Substitutions in a nanobody designed against a cupin domain protein

The target is a cupin domain protein from Lentisphaerota, possibly just one domain of it: MLKKSTESRLEVRNNVRGGSGDAAFHHIWSKGTELNPNMRLCARIVLEPGCSIGYHIHEKEDEIYYILSGTAETGDNGEVRVLHPGDSTLTRSGEGHSILCKGPEKLEILAVIVAYS

The starting nanobody, numbered sequentially like the target: QVQLVESVGGLVQPGDSLRLSCAASGPNFGRYTIAWFRQVPGKEREFVSHIDYNGKTNYADSVEGRFTISRDSAKRTVYLQMNTLAPEDTAAYYCAAVYLGTGINVEEKYYHSWGQGTLVTVSS

All structures and binding changes here come from a model's predictions for each variant, not from measurements.

1. Q: What do Y32N in the binder's CDR1 and Y110R in CDR3 do? A: The variant ranks worse, so the starting design stays the parent. Y32 only grazes target V80, while Y110 lies against target Y55 and I57. With both rings gone, the model cannot place the nanobody confidently, and either substitution could be responsible.

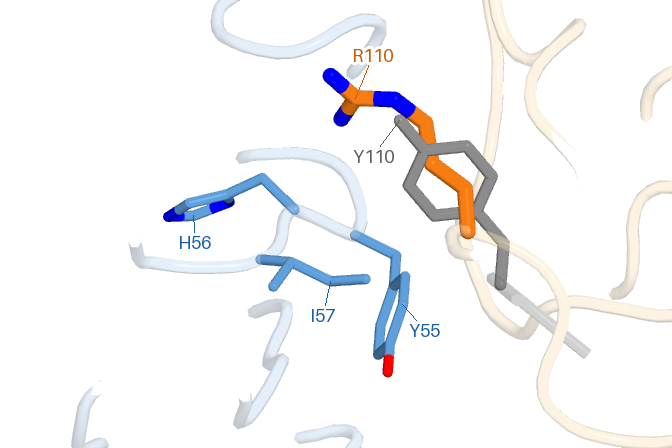
Y110R near target Y55, H56 and I57, with the old side chain gray, the new one orange and target residues blue. The close-ups each come from a single predicted structure, whose polar contacts are dashed; the text counts only contacts that most of the models share.

2. Q: What about R31Q in CDR1 with L100I in CDR3? A: Predicted binding is about the same, and the parent stays. Binder R31 forms a salt bridge with target E73 and leans on target L100; glutamine loses the bridge and only brushes that leucine. Binder I100 preserves the backbone hydrogen bonding to target Y55 and the packing against target S98 and L100. The salt bridge seems dispensable, unless isoleucine offsets its loss.

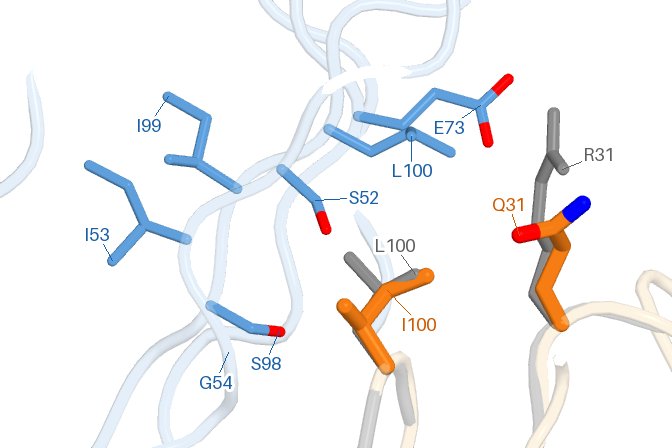
R31Q and L100I near target E73, S98 and L100.

3. Q: How do L100V and G103S, both in CDR3, fare? A: Predicted affinity rises, and this variant becomes the parent. The shorter valine keeps the backbone pairing with target Y55 and the contact with target S98, but loses target L100. Neither glycine nor serine at 103 makes a steady contact. The contacts do not explain the gain, though valine's preference for an extended backbone might help.

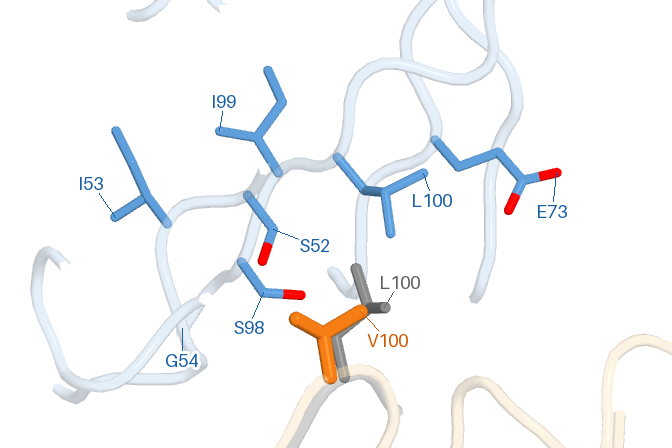
L100V near target S52, S98 and L100.

4. Q: What does Y110R do alone? A: It ranks far worse and is dropped. The binder's tyrosine rests against target Y55 and I57, and with arginine no reliable complex emerges. This aromatic and aliphatic patch probably suits a flat ring better than a flexible, charged chain.

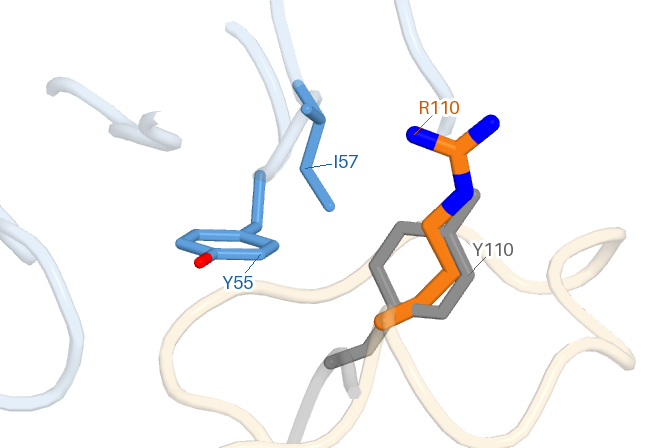
Y110R beside target Y55 and I57.

5. Q: What follows from Y53F in CDR2 with Y99E in CDR3? A: Predicted binding is much weaker, so neither is kept. Binder Y53 hydrogen-bonds to target S20 and S52, while Y99 bonds to target E73 and covers T74, G75 and V80. The variant's placement is uncertain. Phenylalanine lacks the bonding hydroxyl, and glutamate could repel E73, but their effects cannot be separated here.

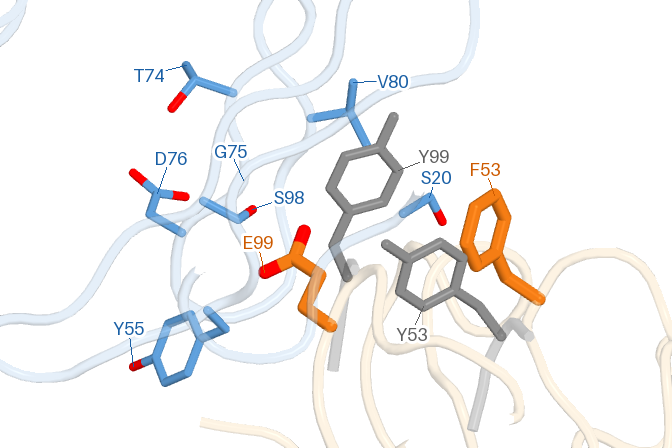
Y53F and Y99E near target S20, T74, G75 and V80.

6. Q: And R31Y together with Y110R? A: The pair comes out far behind in the prediction and is set aside. Binder Y31 retains the contact with target L100 and adds K102, and R110 still reaches target Y55 and I57. Elsewhere, binder Q1, N28 and I104 gain contacts with target V80, K102 and R17, respectively. These contacts do not explain the drop, but Y110R is also costly alone, so arginine likely fits the patch poorly even when touching it.

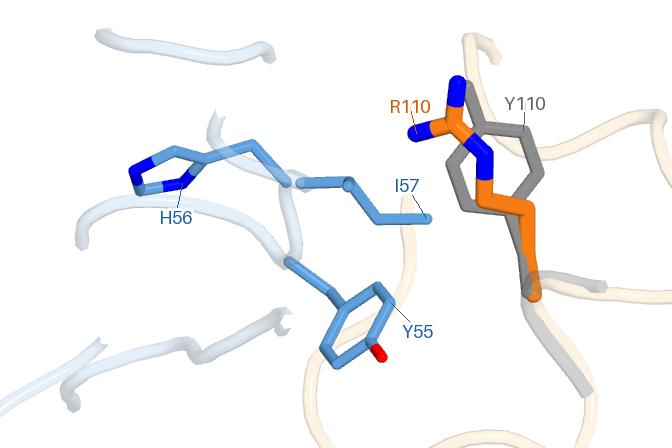
Y110R next to target Y55, H56 and I57.

7. Q: How does the model treat N54G in CDR2 with Y99K? A: It ranks the variant far worse, and the parent stands. Glycine has no side chain to replace binder N54's hydrogen bond to target S20. Lysine could in principle pair with target E73, but lacks Y99's broad face for T74, G75 and V80. No dependable binding geometry appears.

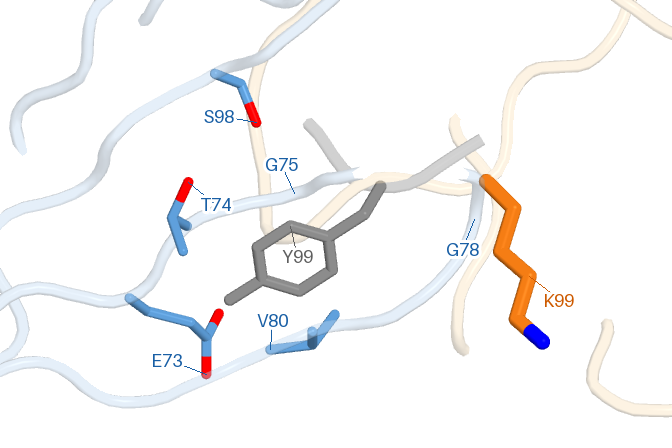
Y99K near target E73, T74, G75 and V80.

8. Q: What happens with Y99I and N105S in CDR3? A: Predicted affinity falls sharply, and both are discarded. Isoleucine is hydrophobic but cannot make Y99's hydrogen bond to target E73. Serine may be too short to reach the target Y55 backbone as binder N105 does. The model finds no convincing arrangement, so these explanations remain tentative.

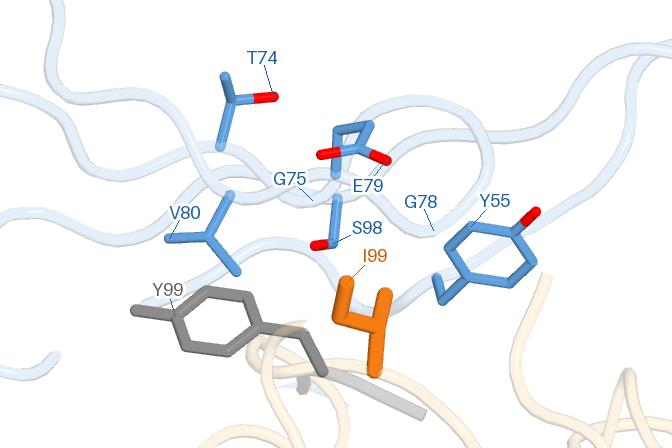
Y99I near target T74, G75 and V80.

9. Q: Where do Y99R and Y110I leave the design? A: Far behind the parent in the prediction, so neither carries forward. The binder loses one ring over target T74, G75 and V80 and another against Y55 and I57, and is no longer docked with confidence. Arginine's potential attraction to target E73 and isoleucine's hydrophobicity appear insufficient together.

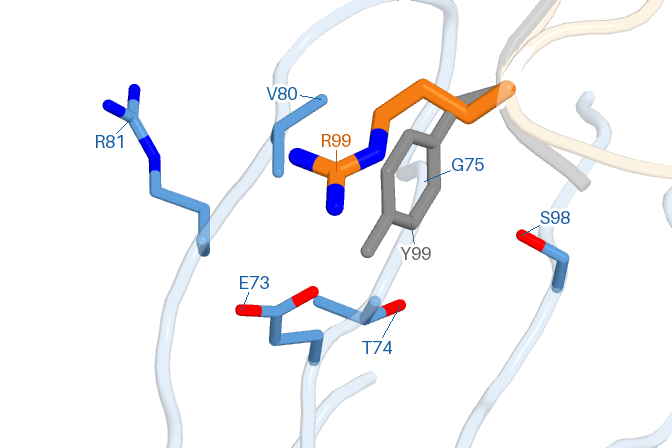
Y99R, laid onto the earlier design's pose, near target E73, T74, G75 and V80.

10. Q: What is the effect of T102G in CDR3? A: It is predicted to improve binding and joins the parent. Threonine hydrogen-bonds to the target R17 backbone and touches G18 and G54, whereas glycine only skims G18. However, binder S103 now pairs backbone to backbone with target G18, and I104 meets R17. Binder Y53 trades its hydrogen bonds to target S20 for contact with target L100. Glycine's flexibility may let CDR3 settle better against the target loop.

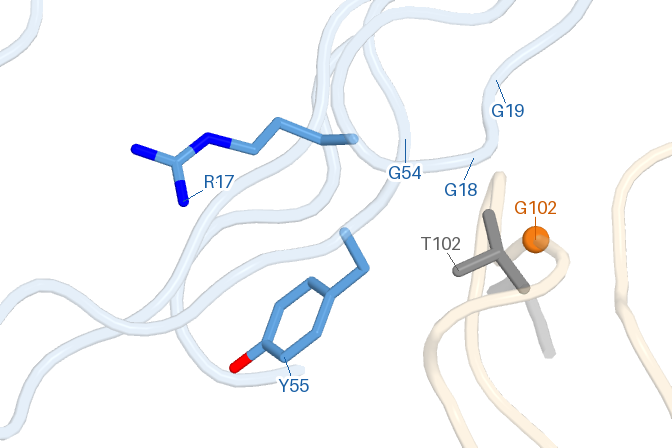
T102G beside target R17, G18 and G54.

11. Q: What about Y99F by itself? A: Predicted binding is far weaker, and tyrosine stays. Binder Y99 covers target E73, T74, G75 and V80, bonds to S98 through its backbone, and hydrogen-bonds to E73. Removing just the hydroxyl leaves no trustworthy complex. This suggests that the bond to E73 is central, consistent with the losses in every other variant that replaces Y99.

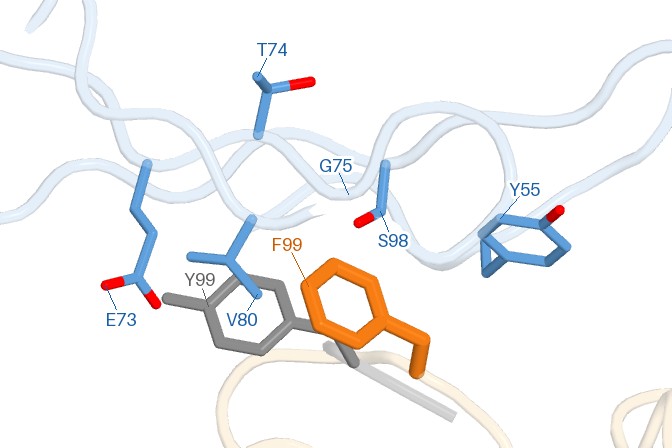
Y99F near target E73, T74, G75, V80 and S98.

12. Q: How do R31L and Y53F perform together? A: They come out ahead in the prediction and form the new parent. Binder L31 exchanges the salt bridge to target E73 for packing against it, and still touches target L100. F53 also stays against that leucine, giving up contact with target S20 and a hydrogen bond to S52. Binder V100 gains a backbone bond to target S98, while I104 loses target H56. A more hydrophobic surround for target L100 may explain the gain, though neither substitution is isolated.

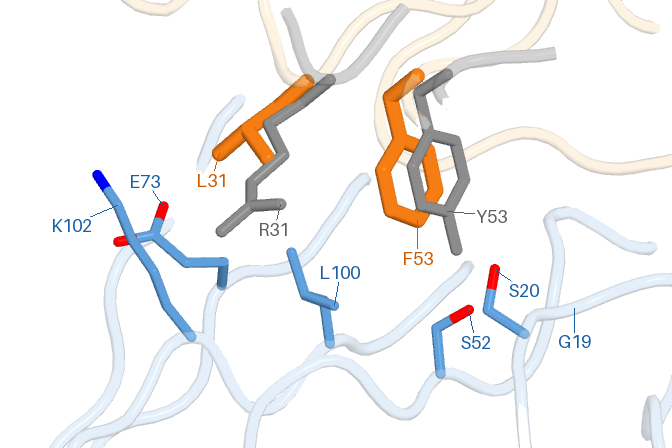
R31L and Y53F near target S20, S52, E73 and L100.

13. Q: What comes of G102I and I104F in CDR3? A: The variant ranks far worse, leaving the parent in place. Binder G102 lightly contacts target G18, and I104 rests on target R17. With both enlarged, the model cannot settle on a complex. Crowding or lost loop flexibility is plausible.

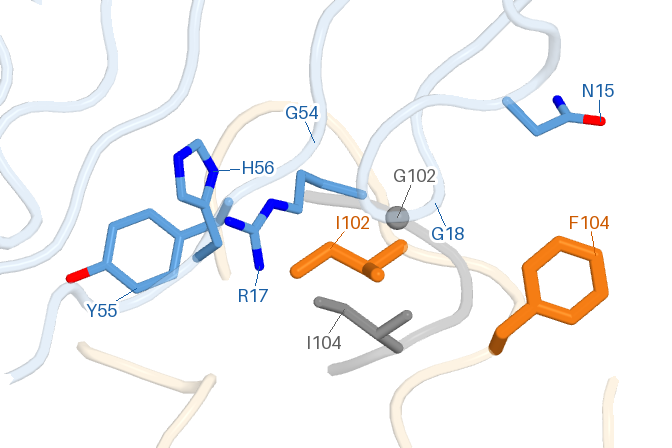
G102I and I104F near target R17, G18 and G54.

14. Q: And G101E, in the same loop? A: It is predicted to impair binding severely and is not retained. The binder's glycine has only slight contact with target Y55, yet glutamate leaves the docking unresolved. The position may need glycine's backbone freedom or lack room for a charged side chain.

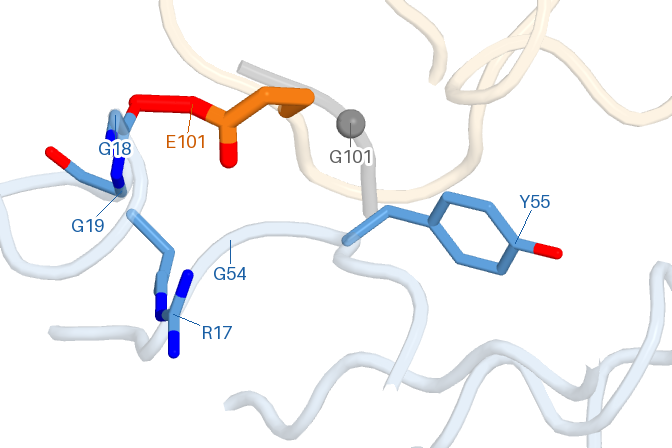
G101E near target R17, G18, G54 and Y55.

15. Q: What results from F53V with V100F? A: Predicted affinity falls steeply, so the parent is unchanged. Binder F53 and V100 both touch target L100, and V100's backbone bonds to target Y55 and S98. Swapping ring and valine gives no confident placement. Valine may fall short at 53, or the ring at 100 may disrupt those backbone bonds.

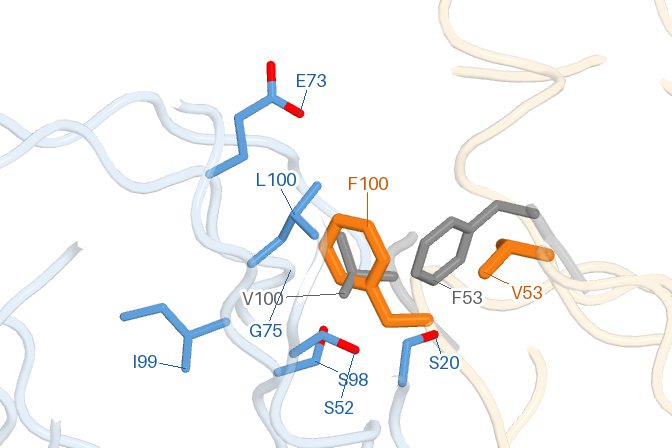
F53V and V100F near target S52, S98 and L100.

16. Q: How do N54E and S103Q compare with the parent? A: They rank far worse and are left behind. Binder E54 keeps the hydrogen bond to target S20 and adds packing there, Q103 keeps the backbone pairing with target G18, and L31 gains target K102. The contacts offer no explanation; the added charge or longer side chains may carry a cost.

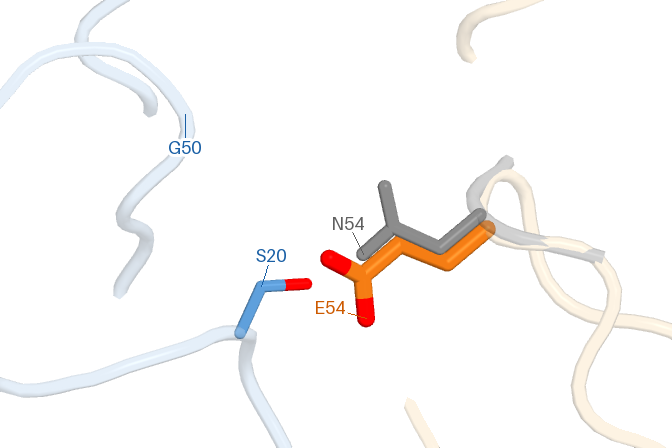
N54E beside target S20 and G50.

17. Q: What do S103A and I104A do? A: Predicted binding is weaker, and the parent stays. Binder A103 retains the backbone pairing with target G18, which needs no particular side chain. A104 only grazes target R17 and G18, where isoleucine lies firmly against R17. That lost packing is a likely cause, though serine's removal may contribute.

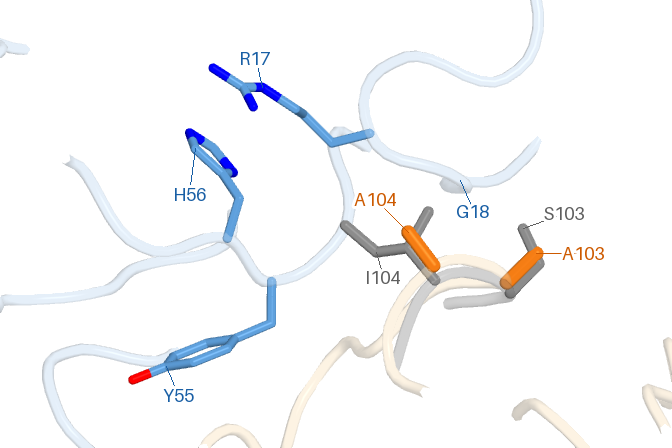
S103A and I104A near target R17 and G18.

The best design overall is variant 12, carrying R31L, Y53F, L100V, T102G and G103S. It ranks far better than the start, with a confidently predicted interface: QVQLVESVGGLVQPGDSLRLSCAASGPNFGLYTIAWFRQVPGKEREFVSHIDFNGKTNYADSVEGRFTISRDSAKRTVYLQMNTLAPEDTAAYYCAAVYVGGSINVEEKYYHSWGQGTLVTVSS

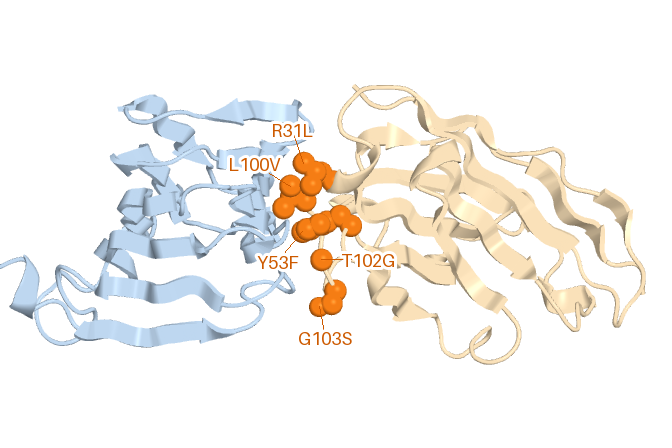
The final complex, with the target pale blue, the binder pale orange and side chains that differ from the start as orange spheres.

The predictions favor an interface carried mainly by CDR3. Binder position 99 calls for tyrosine, with its ring over target T74, G75 and V80 and its hydroxyl available to E73. Tyrosine is also preferred at 110, against target Y55 and I57. Binder V98, N105 and H112 further surround target Y55, though none is tested alone.

Around target L100, the favored combination is hydrophobic: binder L31, F53 and a compact V100 whose backbone bonds to target Y55 and S98. Beside the target's R17 and G18 loop, the predictions prefer binder glycines at 101 and 102, a small residue at 103 and isoleucine at 104, with N54 bonding to nearby target S20. They discourage removing the Y99 hydroxyl, placing charge at 101 or 110, and combinations that add bulk to the CDR3 tip.